How an antibody Fv meets an Armatimonadota cysteine methyltransferase, mutant by mutant

The starting design is an antibody Fv, a heavy-chain and a light-chain variable domain, placed against a cysteine methyltransferase from Armatimonadota (the sequence may be one domain of it). Every structure and outcome below was computed by a structure prediction model, and none has been checked by experiment. Residues are numbered sequentially along each chain, not by an antibody scheme.

Target: MGVKEDIFAVVRTIPRGMVLSYGQVAEMLPTGPMPARIVGQIMAQSPPDVPWQRVVARDGTLAIAKRSPAMAAQQRQLLESEGVTFDPAGRVNMDRHCWQTGGFVGGLFDDE
Starting design: VH: EVQLVQSGPELKKPGASVKVSCKASGYIGAFNNINWVRQAPGQGLEWMGWINVGKGKPTYADDFKGRFVFSLDTSVSTAYLQISSLKAEDTAVYYCERENGEQNWGQGTLVTVSS VL: DIQVTQSPSSLSASVGDRVTITCITSTDVGTNLNWYQQKPGKVPKLLISGASNLEPGVPSRFSGSGSGTDFTLTISSLQPEDVATYYCLQIGEKTDTFGQGTKVEIK

Modelled complex:
């Protein structure tokens, strides 16, 4: 499968209540480095079973707000229902919720 | 489902040390943070702090800066709470709890400090 | 650390009554507040995350509301199995703070 399916496979590994940045998703791809913006463009095509809400900007910003304020509101609601907290500027609290052990999740990353 | 299993009850004298363990039954990489919470007999819950699993960095609430040390051994998927120079007021149930996502609490570890 | 004032410290109500518990935080925390239930002899159980999001499996008679500094847990029709102590937890950027708890009893 192409890079799109690789991105979706990585995103499916993100546990409920945790997030990755677009750059972190790109770093976890088997195909090597990719610009975070390209990951974001592909994420806009996420099928319903992909937890797209769990991917945010590096600073915790819900980047989709620039294209769709309604989708950003939905993303925030989904993340809050998963226990994700936001700072006063409306960014995800990345210190608490950024998945910092993403390279050690069994299965996907141990299959080398 | 990931479970947190804590070590058994401890009976200690004032001035001793104790180390409470909290073992994850799944892989530790499913946790971002492990919280520690105290409940003295008949009292409310007190949030003590947390440890970041990826960085191994602890953060303590103001009242728990000092004699309380959080640590990890990722090779055995275990978090630890060490309390030094035990005092009678340290008598409590100590819980570990995973932060983020599904709510999982350890069963609690009773530490009794008595002369 | 942020201070949290939970009220009342205890209450006694009849089955079917509407019960309201409040938490007030010392600073604006947005919606970063959870509600927990602890039944006697049990570990705490998360009821509500993000001020208003009901956790899976929690009965719909429980609801949460509020943002900023003022937060409310409501039980629309108290049931016998709701006898417990309830806690709010303010989730800060670095540290968290529990409210003092509210013991709910049936008359």
């Amino acid at each position: 499968m192409g890079v799109k399916e690789d991105i979706f496979a990585v995103v499916r590994t993100i546990p409920r209540g945790m997030v990755l940045s677009y750059g972190q998703v790109a770093e976890m791809l088997p195909t090597g480095p990719m610009p975070a913006r390209i990951v974001g463009q592909i994420m806009a095509q996420s099928p319903p079973d992909v937890p797209w809400q769990r991917v945010v900007a590096r600073d915790g910003t819900l980047a989709i707000a620039k294209r769709s304020p309604a989708m950003a509101a939905q993303q925030r609601q989904l993340l809050e229902s998963e226990g994700v907290t936001f700072d006063p500027a409306g960014r995800v609290n990345m210190d608490r919720h950024c998945w910092q052990t993403g390279g050690f999740v069994g299965g996907l990353f141990d299959d080398e | 489902e990931v479970q947190l299993v804590q070590s058994g009850p401890e009976l200690k004298k004032p001035g001793a040390s104790v180390k409470v363990s909290c073992k994850a039954s799944g892989y530790i990489g499913a946790f971002n943070n492990i919280n520690w919470v105290r409940q003295a007999p008949g009292q409310g819950l007190e949030w003590m702090g947390w440890i970041n699993v990826g960085k191994g960095k602890p953060t303590y609430a103001d009242d728990f800066k000092g004699r309380f040390v959080f640590s990890l051994d990722t090779s055995v998927s275990t978090a630890y709470l060490q309390i030094s120079s035990l005092k009678a007021e340290d008598t409590a149930v100590y819980y570990c709890e995973r932060e983020n996502g599904e709510q999982n609490w350890g069963q609690g570890t009773l530490v009794t400090v008595s002369s | 650390d942020i201070q949290v004032t939970q009220s009342p410290s205890s209450l006694s109500a009849s089955v079917g009554d509407r019960v309201t518990i409040t938490c007030i935080t010392s600073t604006d925390v947005g919606t970063n507040l959870n509600w927990y239930q602890q039944k006697p002899g049990k570990v705490p159980k998360l009821l509500i995350s993000g001020a208003s999001n009901l956790e899976p499996g929690v009965p719909s008679r429980f609801s949460g509301s509020g943002s900023g500094t003022d937060f409310t847990l409501t039980i629309s029709s108290l049931q016998p199995e709701d006898v417990a102590t309830y806690y709010c937890l303010q989730i800060g950027e670095k540290t968290d703070t529990f409210g003092q708890g509210t013991k709910v009893e049936i008359k």

In the starting model, the Fv sat over target helix residues such as R76, Q77, E80 and R96, and over loops around R16, M18, T85, F86 and N93. Target R96 was central: heavy-chain E99 and light-chain D96 both formed salt bridges with it, and the side chain of heavy-chain N33 hydrogen-bonded to its backbone. Heavy-chain N32 lay against target M18, and heavy-chain G101 made a backbone-to-backbone hydrogen bond with target R16. On the other side, light-chain T31 hydrogen-bonded to target E80, and light-chain N32 and I91 lay against target T85. This was the first running best.

Once heavy-chain Y27T, N33E and E99W were made, the mutant was predicted to grip the target far more loosely than the running best, which stayed as it was. Y27 had rested on target V105, while N33 and E99 both held target R96. The model found no dependable placement for the mutant, so its new contacts can't be read. One likely factor is that tryptophan has no charge with which to replace the E99 salt bridge, but the three replacements came together.

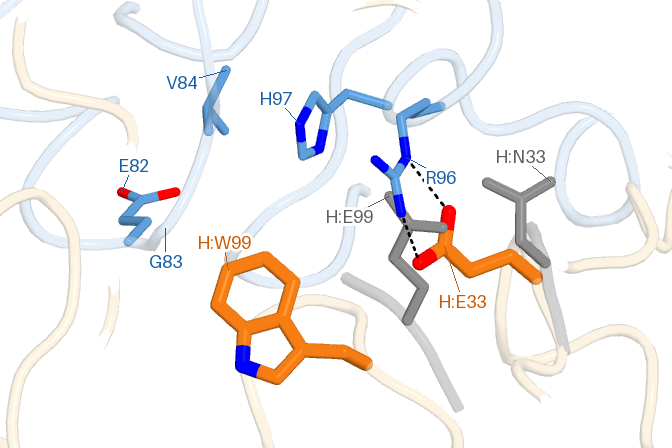
Heavy-chain E99W and N33E, with old side chains in gray, new ones in orange and target residues including G83, R96 and H97 in blue. Only one of the repeated predictions is pictured each time, with dashes for its possible hydrogen bonds; only those that persist from model to model count as bonds in the text.

When heavy-chain F31S, light-chain G30R and light-chain T31Y were introduced into the running best, predicted binding to the target held steady, and none was carried forward. F31 had only grazed target M18, and S31 did little more. Light-chain R30, where glycine had made no steady contact, formed a salt bridge with target E80 but also sat near the like-charged R76. Y31 gave up T31's hydrogen bond to E80 and lay against Q77. The binder also shifted, and light-chain N32 lost its contacts with T85 and F86, so gains and losses may have offset each other.

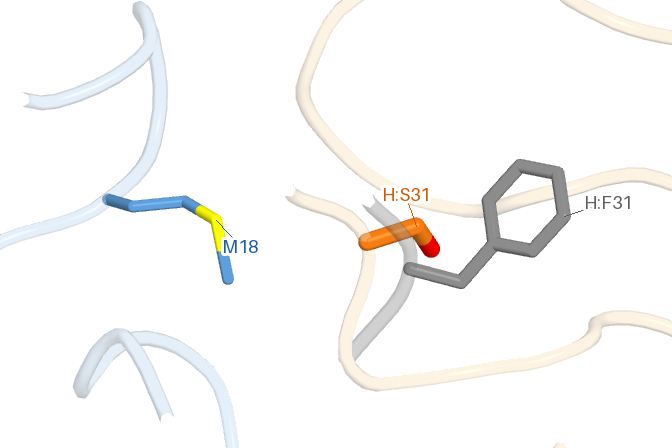
Heavy-chain F31S beside target M18.

Probably, light-chain G30R, T31Y and E93Y left the binder holding the target more tightly; that was the prediction, and all three were carried into the new running best. R30 again paired with target E80, and Y31 now touched both Q77 and E80. At position 93, glutamate had made only a backbone hydrogen bond to target N93. Tyrosine kept that, added a backbone bond to T85, and laid its side chain against F86, D87 and N93. Its aromatic ring probably suits F86, though the comparison doesn't isolate E93Y.

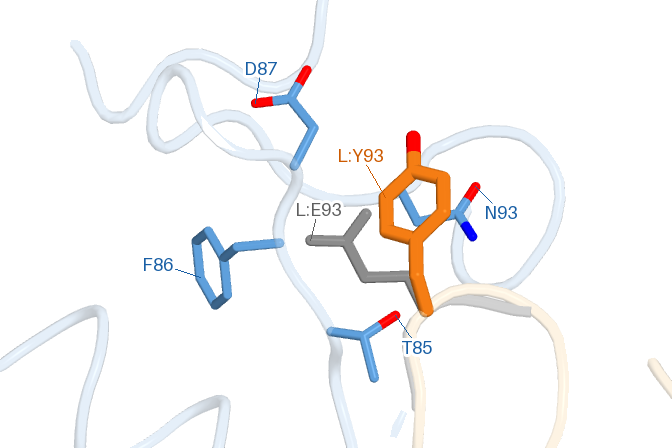
Light-chain E93Y near target T85, F86, D87 and N93, with the old binder laid onto the new pose.

Once heavy-chain G29T, heavy-chain N32G and light-chain N32P were made, the mutant was predicted to grip the target more loosely than the running best, which was kept. In that running best, the heavy-chain N32 side chain touched target M18 and hydrogen-bonded to the backbone of C98 and Q100. Glycine has no side chain to do either, which probably hurt. Light-chain P32 still touched target E80 but lost N32's hydrogen bond to the V84 backbone. Heavy-chain G29 had only grazed W99, and T29 made no steady contact.

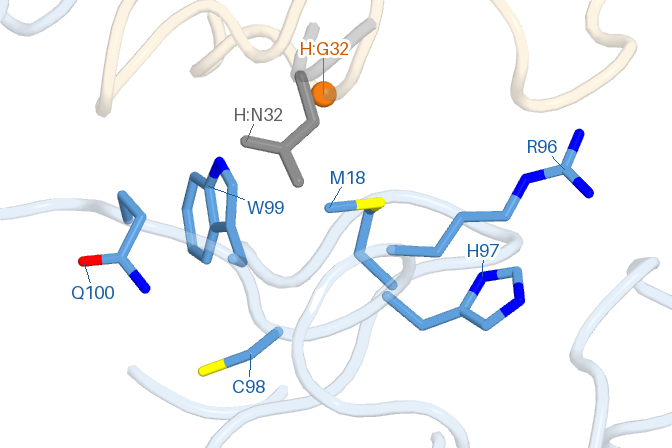
Heavy-chain N32G near target M18, C98, W99 and Q100.

When heavy-chain N32D, N33A and G101E were introduced into the running best, predicted binding to the target declined sharply, and the running best stood. N32 had been touching target M18 and bonding to the C98 and Q100 backbone, N33 had held the R96 backbone, and G101 had bonded through its own backbone to R16. No reliable placement came out for the mutant, so the lost contacts can't be traced one by one. Alanine can't make the side-chain hydrogen bond that N33 made, which is a plausible part of the story.

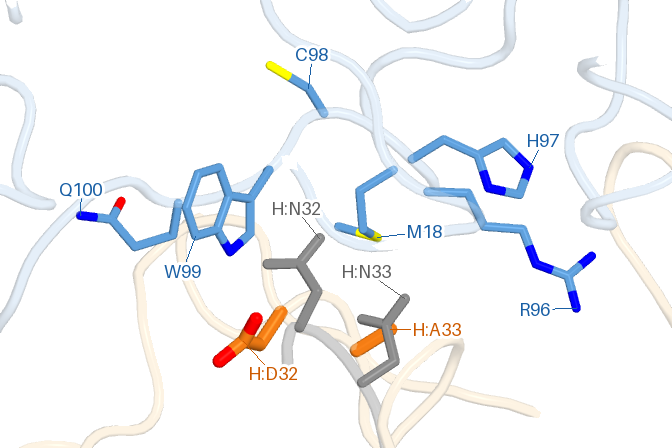
Heavy-chain N32D and N33A near target M18, R96, C98 and Q100.

Probably, heavy-chain F31S, light-chain I91L and light-chain K94D left the binder holding the target more tightly, as the model ranked it, and all three were carried forward. S31, like F31, merely grazed target M18. L91 stayed against G83 but dropped I91's contact with T85. K94 had barely reached N93 and R96, while D94 hydrogen-bonded to N93. Swapping a positive charge for a negative one near R96 is also likely to be favorable. Elsewhere, heavy-chain K55 gained a salt bridge with target D95, so credit can't be given to one replacement.

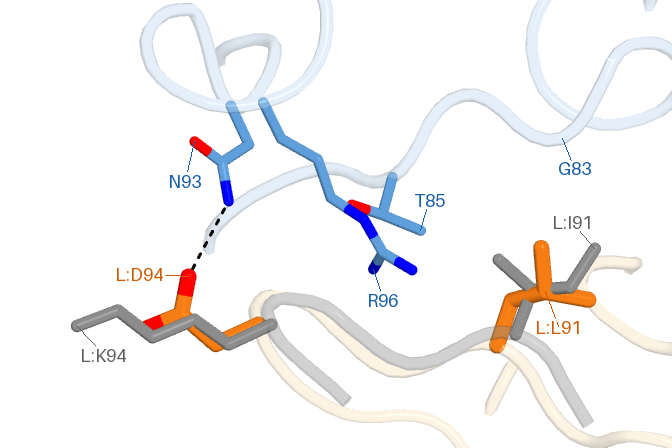
Light-chain I91L and K94D near target G83, T85, N93 and R96.

Once light-chain R30Y, L91F and Y93F were made, the mutant was predicted to grip the target far more loosely than the running best, which remained in place. R30 had paired with target E80, L91 had rested on G83, and Y93 had combined backbone hydrogen bonds to T85, N93 and R96 with side-chain contacts to F86, D87 and N93. The model gave no trustworthy placement for the mutant. R30Y removes the charge that paired with E80, which may have contributed, but nothing separates the three.

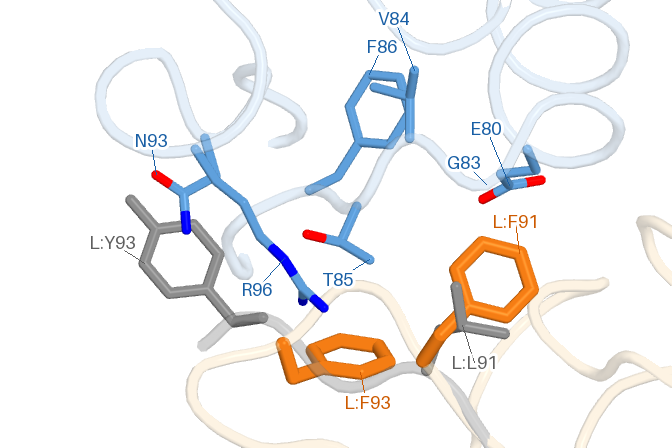
Light-chain Y93F and L91F near target G83, T85, F86 and N93, with the mutant laid onto the earlier design's pose.

When heavy-chain G29L, heavy-chain V53K and light-chain G50I were introduced into the running best, predicted binding to the target declined, and none was kept. Neither L29 nor K53 made a steady contact. I50 did settle against target S81, where G50 had only brushed E80 and S81. But the binder shifted, and heavy-chain N32 lost its hydrogen bonds to the C98 and Q100 backbone while heavy-chain K55 lost its salt bridge with D95. One new greasy contact with a polar serine probably didn't repay those polar losses.

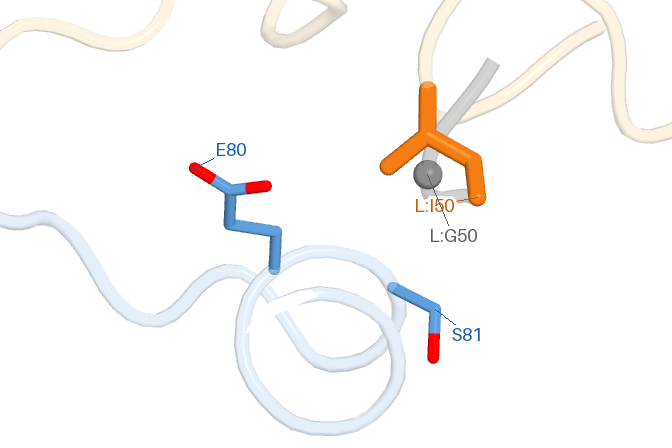
Light-chain G50I beside target E80 and S81.

Probably, heavy-chain I34K, light-chain R30K and light-chain Y31I left the binder holding the target far less tightly, according to the model, and the running best was unchanged. Heavy-chain position 34 touched nothing on the target before or after. K30 kept the positive charge but only grazed target R76 and E80, without R30's salt bridge. I31 still met E80 but lost Y31's contact with Q77. Lysine's shorter reach than arginine's may have mattered. Heavy-chain N33 and W50 gained contacts with D95, which evidently weren't enough.

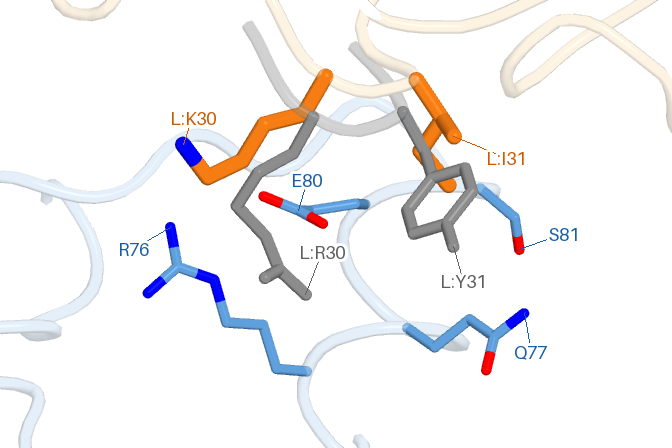
Light-chain R30K and Y31I near target R76, Q77 and E80.

Once heavy-chain A30S, light-chain G50L and light-chain D96E were made, the mutant was predicted to grip the target far more loosely than the running best, which was retained. A30 had skimmed target P15, M18 and W99, G50 had skimmed E80 and S81, and D96 had held R96 by a salt bridge. Glutamate carries the same charge as aspartate, so loss of charge isn't the explanation. With no dependable placement for the mutant, the contacts leave this result unexplained.

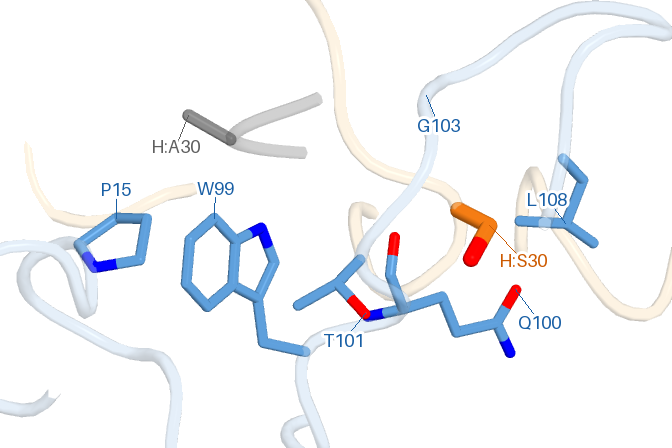
Heavy-chain A30S near target P15, W99 and Q100, with the mutant laid onto the earlier design's pose.

When light-chain S49A, G50D and Y93A were introduced into the running best, predicted binding to the target declined steeply, and all three were dropped. The S49 side chain had hydrogen-bonded to target R16 and to the S81 backbone, and Y93 had covered F86, D87 and N93. The model couldn't place the mutant reliably. Alanine lacks both the serine hydroxyl and the tyrosine ring, so losing those side-chain contacts is a reasonable suspicion, though their shares can't be separated.

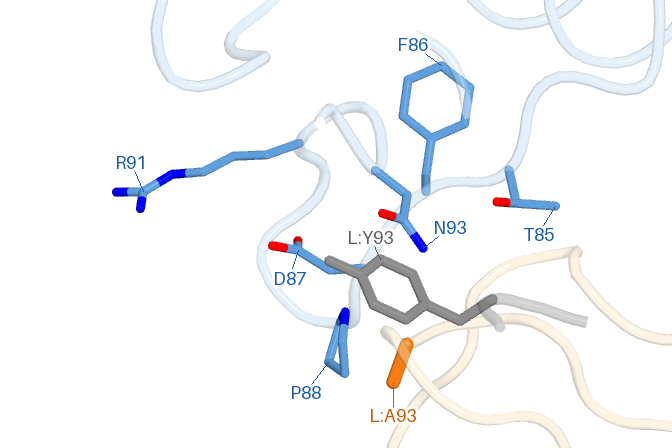
Light-chain Y93A near target T85, F86, D87 and N93.

Probably, heavy-chain N32F, I34M and N100G left the binder holding the target more tightly, in the model's estimate, and the three joined the running best. F32 gave up N32's hydrogen bonds to the C98 and Q100 backbone, and rested on target P15 and M18 instead. A large aromatic side chain probably suits that nonpolar pair. M34, like I34, made no target contact, and G100 grazed R16 and M18 just as N100 had. Heavy-chain W50 also came to rest on D95. F32 shows the clearest change, but it wasn't tested alone.

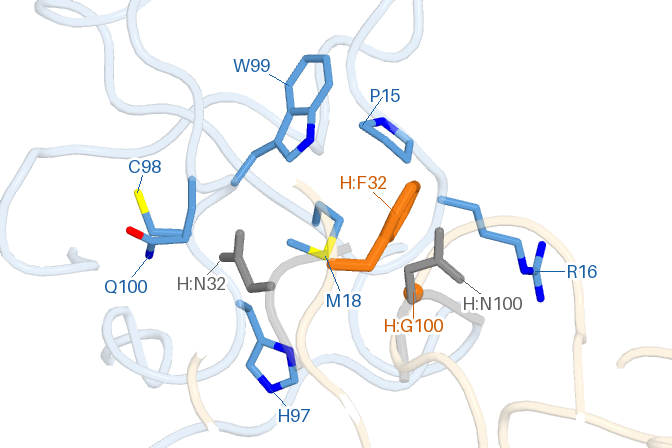
Heavy-chain N32F and N100G near target P15, M18, C98 and Q100.

Once heavy-chain S31T, heavy-chain G101R and light-chain L91E were made, the mutant was predicted to grip the target far more loosely than the running best, which carried on unchanged. T31 actually gained contacts, including hydrogen bonds with target W99 and Q100. R101, however, put a positive charge close to target R16, where G101 had made a backbone-to-backbone bond, and that repulsion probably hurt. E91 barely touched G83, the binder shifted, and heavy-chain F32 lost its contact with P15.

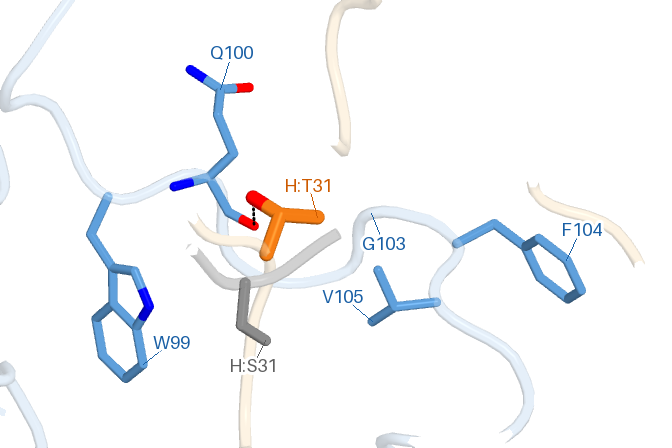
Heavy-chain S31T near target W99, Q100 and G103.

When heavy-chain A30T, light-chain R30G and light-chain L91K were introduced into the running best, predicted binding to the target held steady, and the running best was left alone. T30 made no steady contact. G30 lost R30's salt bridge with target E80, but also its crowding with R76. K91 kept L91's contact with G83 while sitting near the like-charged R96. Light-chain Y31 and N32 gained hydrogen bonds to E80, which may have made up for the lost salt bridge.

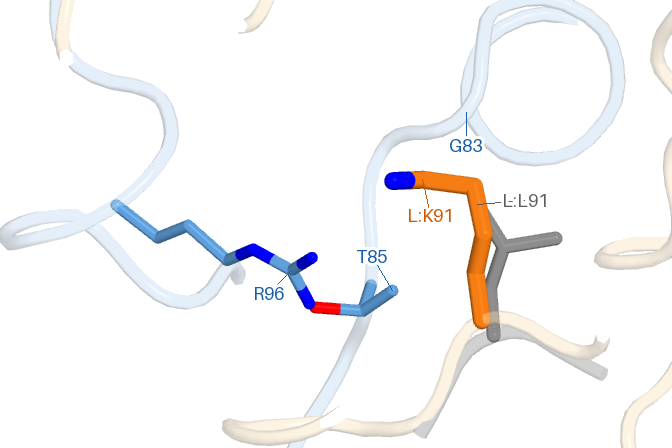
Light-chain L91K near target G83, T85 and R96.

Probably, heavy-chain I28L, light-chain R30L and light-chain G92T left the binder holding the target far less tightly, so the model predicted, and none was adopted. I28 had rested on target L108 and F109, R30 had paired with E80, and G92 had made backbone hydrogen bonds to T85 and R96. No trustworthy placement emerged. Leucine can't form R30's salt bridge, but R30G had just removed the same pairing at no predicted cost, so that loss alone is a weak explanation.

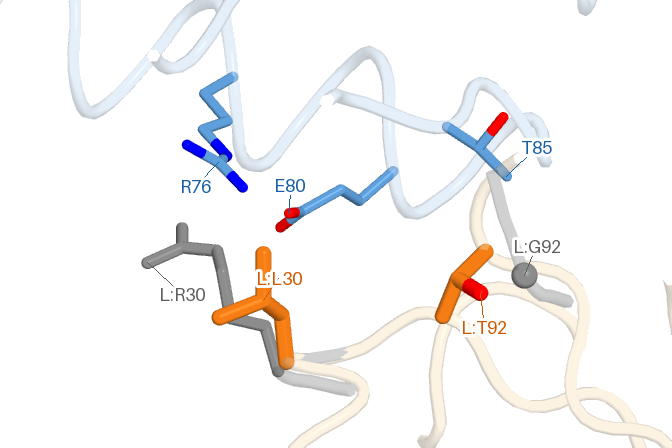
Light-chain R30L and G92T near target R76, E80 and T85, with the mutant laid onto the earlier design's pose.

Once heavy-chain A30Q, heavy-chain G100F and light-chain Y93Q were made, the mutant was predicted to grip the target far more loosely than the running best, which held its place. F100 touched much more of the target than G100 had, including M18, R96 and H97. Yet the binder shifted, and heavy-chain F32, heavy-chain W50 and light-chain Y31 lost contacts with P15, D95 and Q77. Q93 kept D87 but lost the packing against F86, probably because it has no aromatic ring. Q30 still only grazed the target.

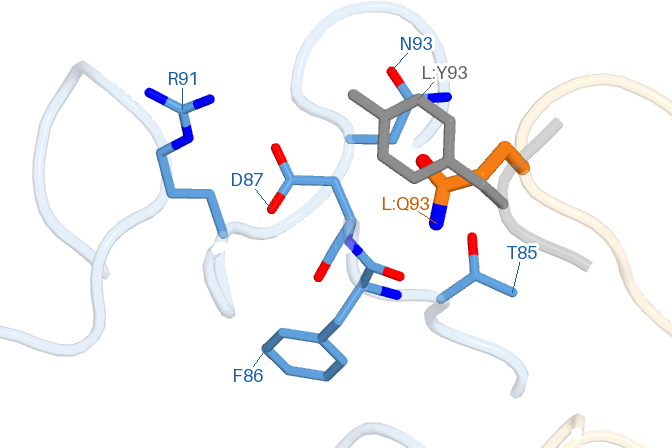
Light-chain Y93Q near target T85, F86, D87 and N93.

When heavy-chain A30T, light-chain R30I and light-chain N32L were introduced into the running best, predicted binding to the target declined sharply, and none was kept. T30 grazed target Q100, as A30 had. I30 barely touched E80 and had no charge to pair with it. L32 spread over E80, G83 and T85 but lost N32's side-chain hydrogen bond to the V84 backbone, which a nonpolar leucine can't make. That loss is a likely contributor, though R30I came with it.

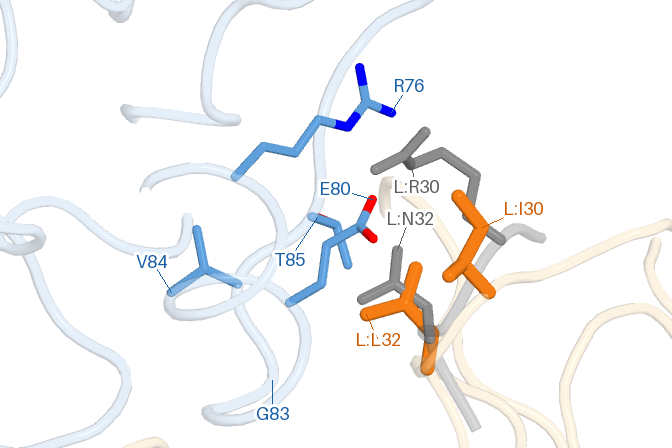
Light-chain N32L and R30I near target R76, E80, G83 and V84.

The overall best was therefore the mutant that brought in heavy-chain N32F, I34M and N100G on top of the earlier gains. It also carried heavy-chain F31S and light-chain G30R, T31Y, I91L, E93Y and K94D, and was predicted to bind far better than the starting design.

Final design: VH: EVQLVQSGPELKKPGASVKVSCKASGYIGASFNMNWVRQAPGQGLEWMGWINVGKGKPTYADDFKGRFVFSLDTSVSTAYLQISSLKAEDTAVYYCEREGGEQNWGQGTLVTVSS VL: DIQVTQSPSSLSASVGDRVTITCITSTDVRYNLNWYQQKPGKVPKLLISGASNLEPGVPSRFSGSGSGTDFTLTISSLQPEDVATYYCLQLGYDTDTFGQGTKVEIK

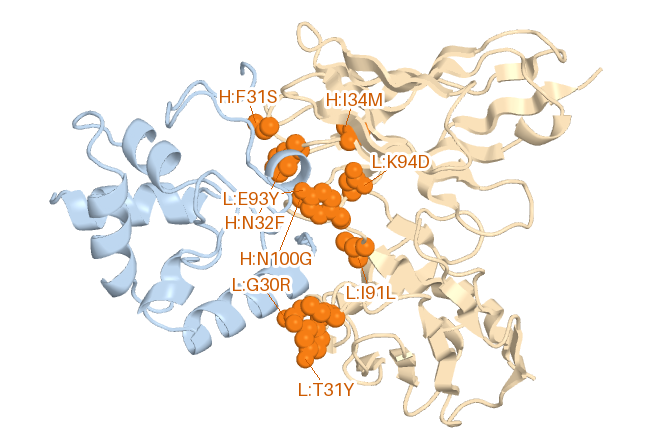
The whole final complex, with the target in pale blue, the binder in pale orange and the side chains that differ from the start as orange spheres.

What do the predictions favor against this target? First, acids facing target R96: heavy-chain E99 and light-chain D96 both held it, and mutants changing either one did far worse, even with D96E. Keep heavy-chain N33 too, since its side chain holds the R96 backbone and both N33E and N33A sat in failed mutants. Heavy-chain K55 and K57 suit the acidic D95.

Second, an aromatic at light-chain 93. Tyrosine came in with a gain, while phenylalanine, alanine and glutamine all appeared in mutants that fell far behind. Heavy-chain 32 seems to suit a large nonpolar ring against P15 and M18, and glycine and aspartate there went with losses. Light-chain N32 is best left polar, as proline and leucine both cost its bond to V84.

Third, small residues where the fit is close. Every mutant that altered heavy-chain G29, heavy-chain G101 or light-chain G50 lost ground, and a positive charge at 101 faces R16. The one mutant altering light-chain G92 also fared badly.

Light-chain 30 is less settled. Arginine pairs with E80 and came in with a gain, and lysine, tyrosine, leucine and isoleucine all sat in poor mutants, yet glycine was tolerated once. Nearly all of these lessons come from replacements made in threes, so single changes would be the way to test them.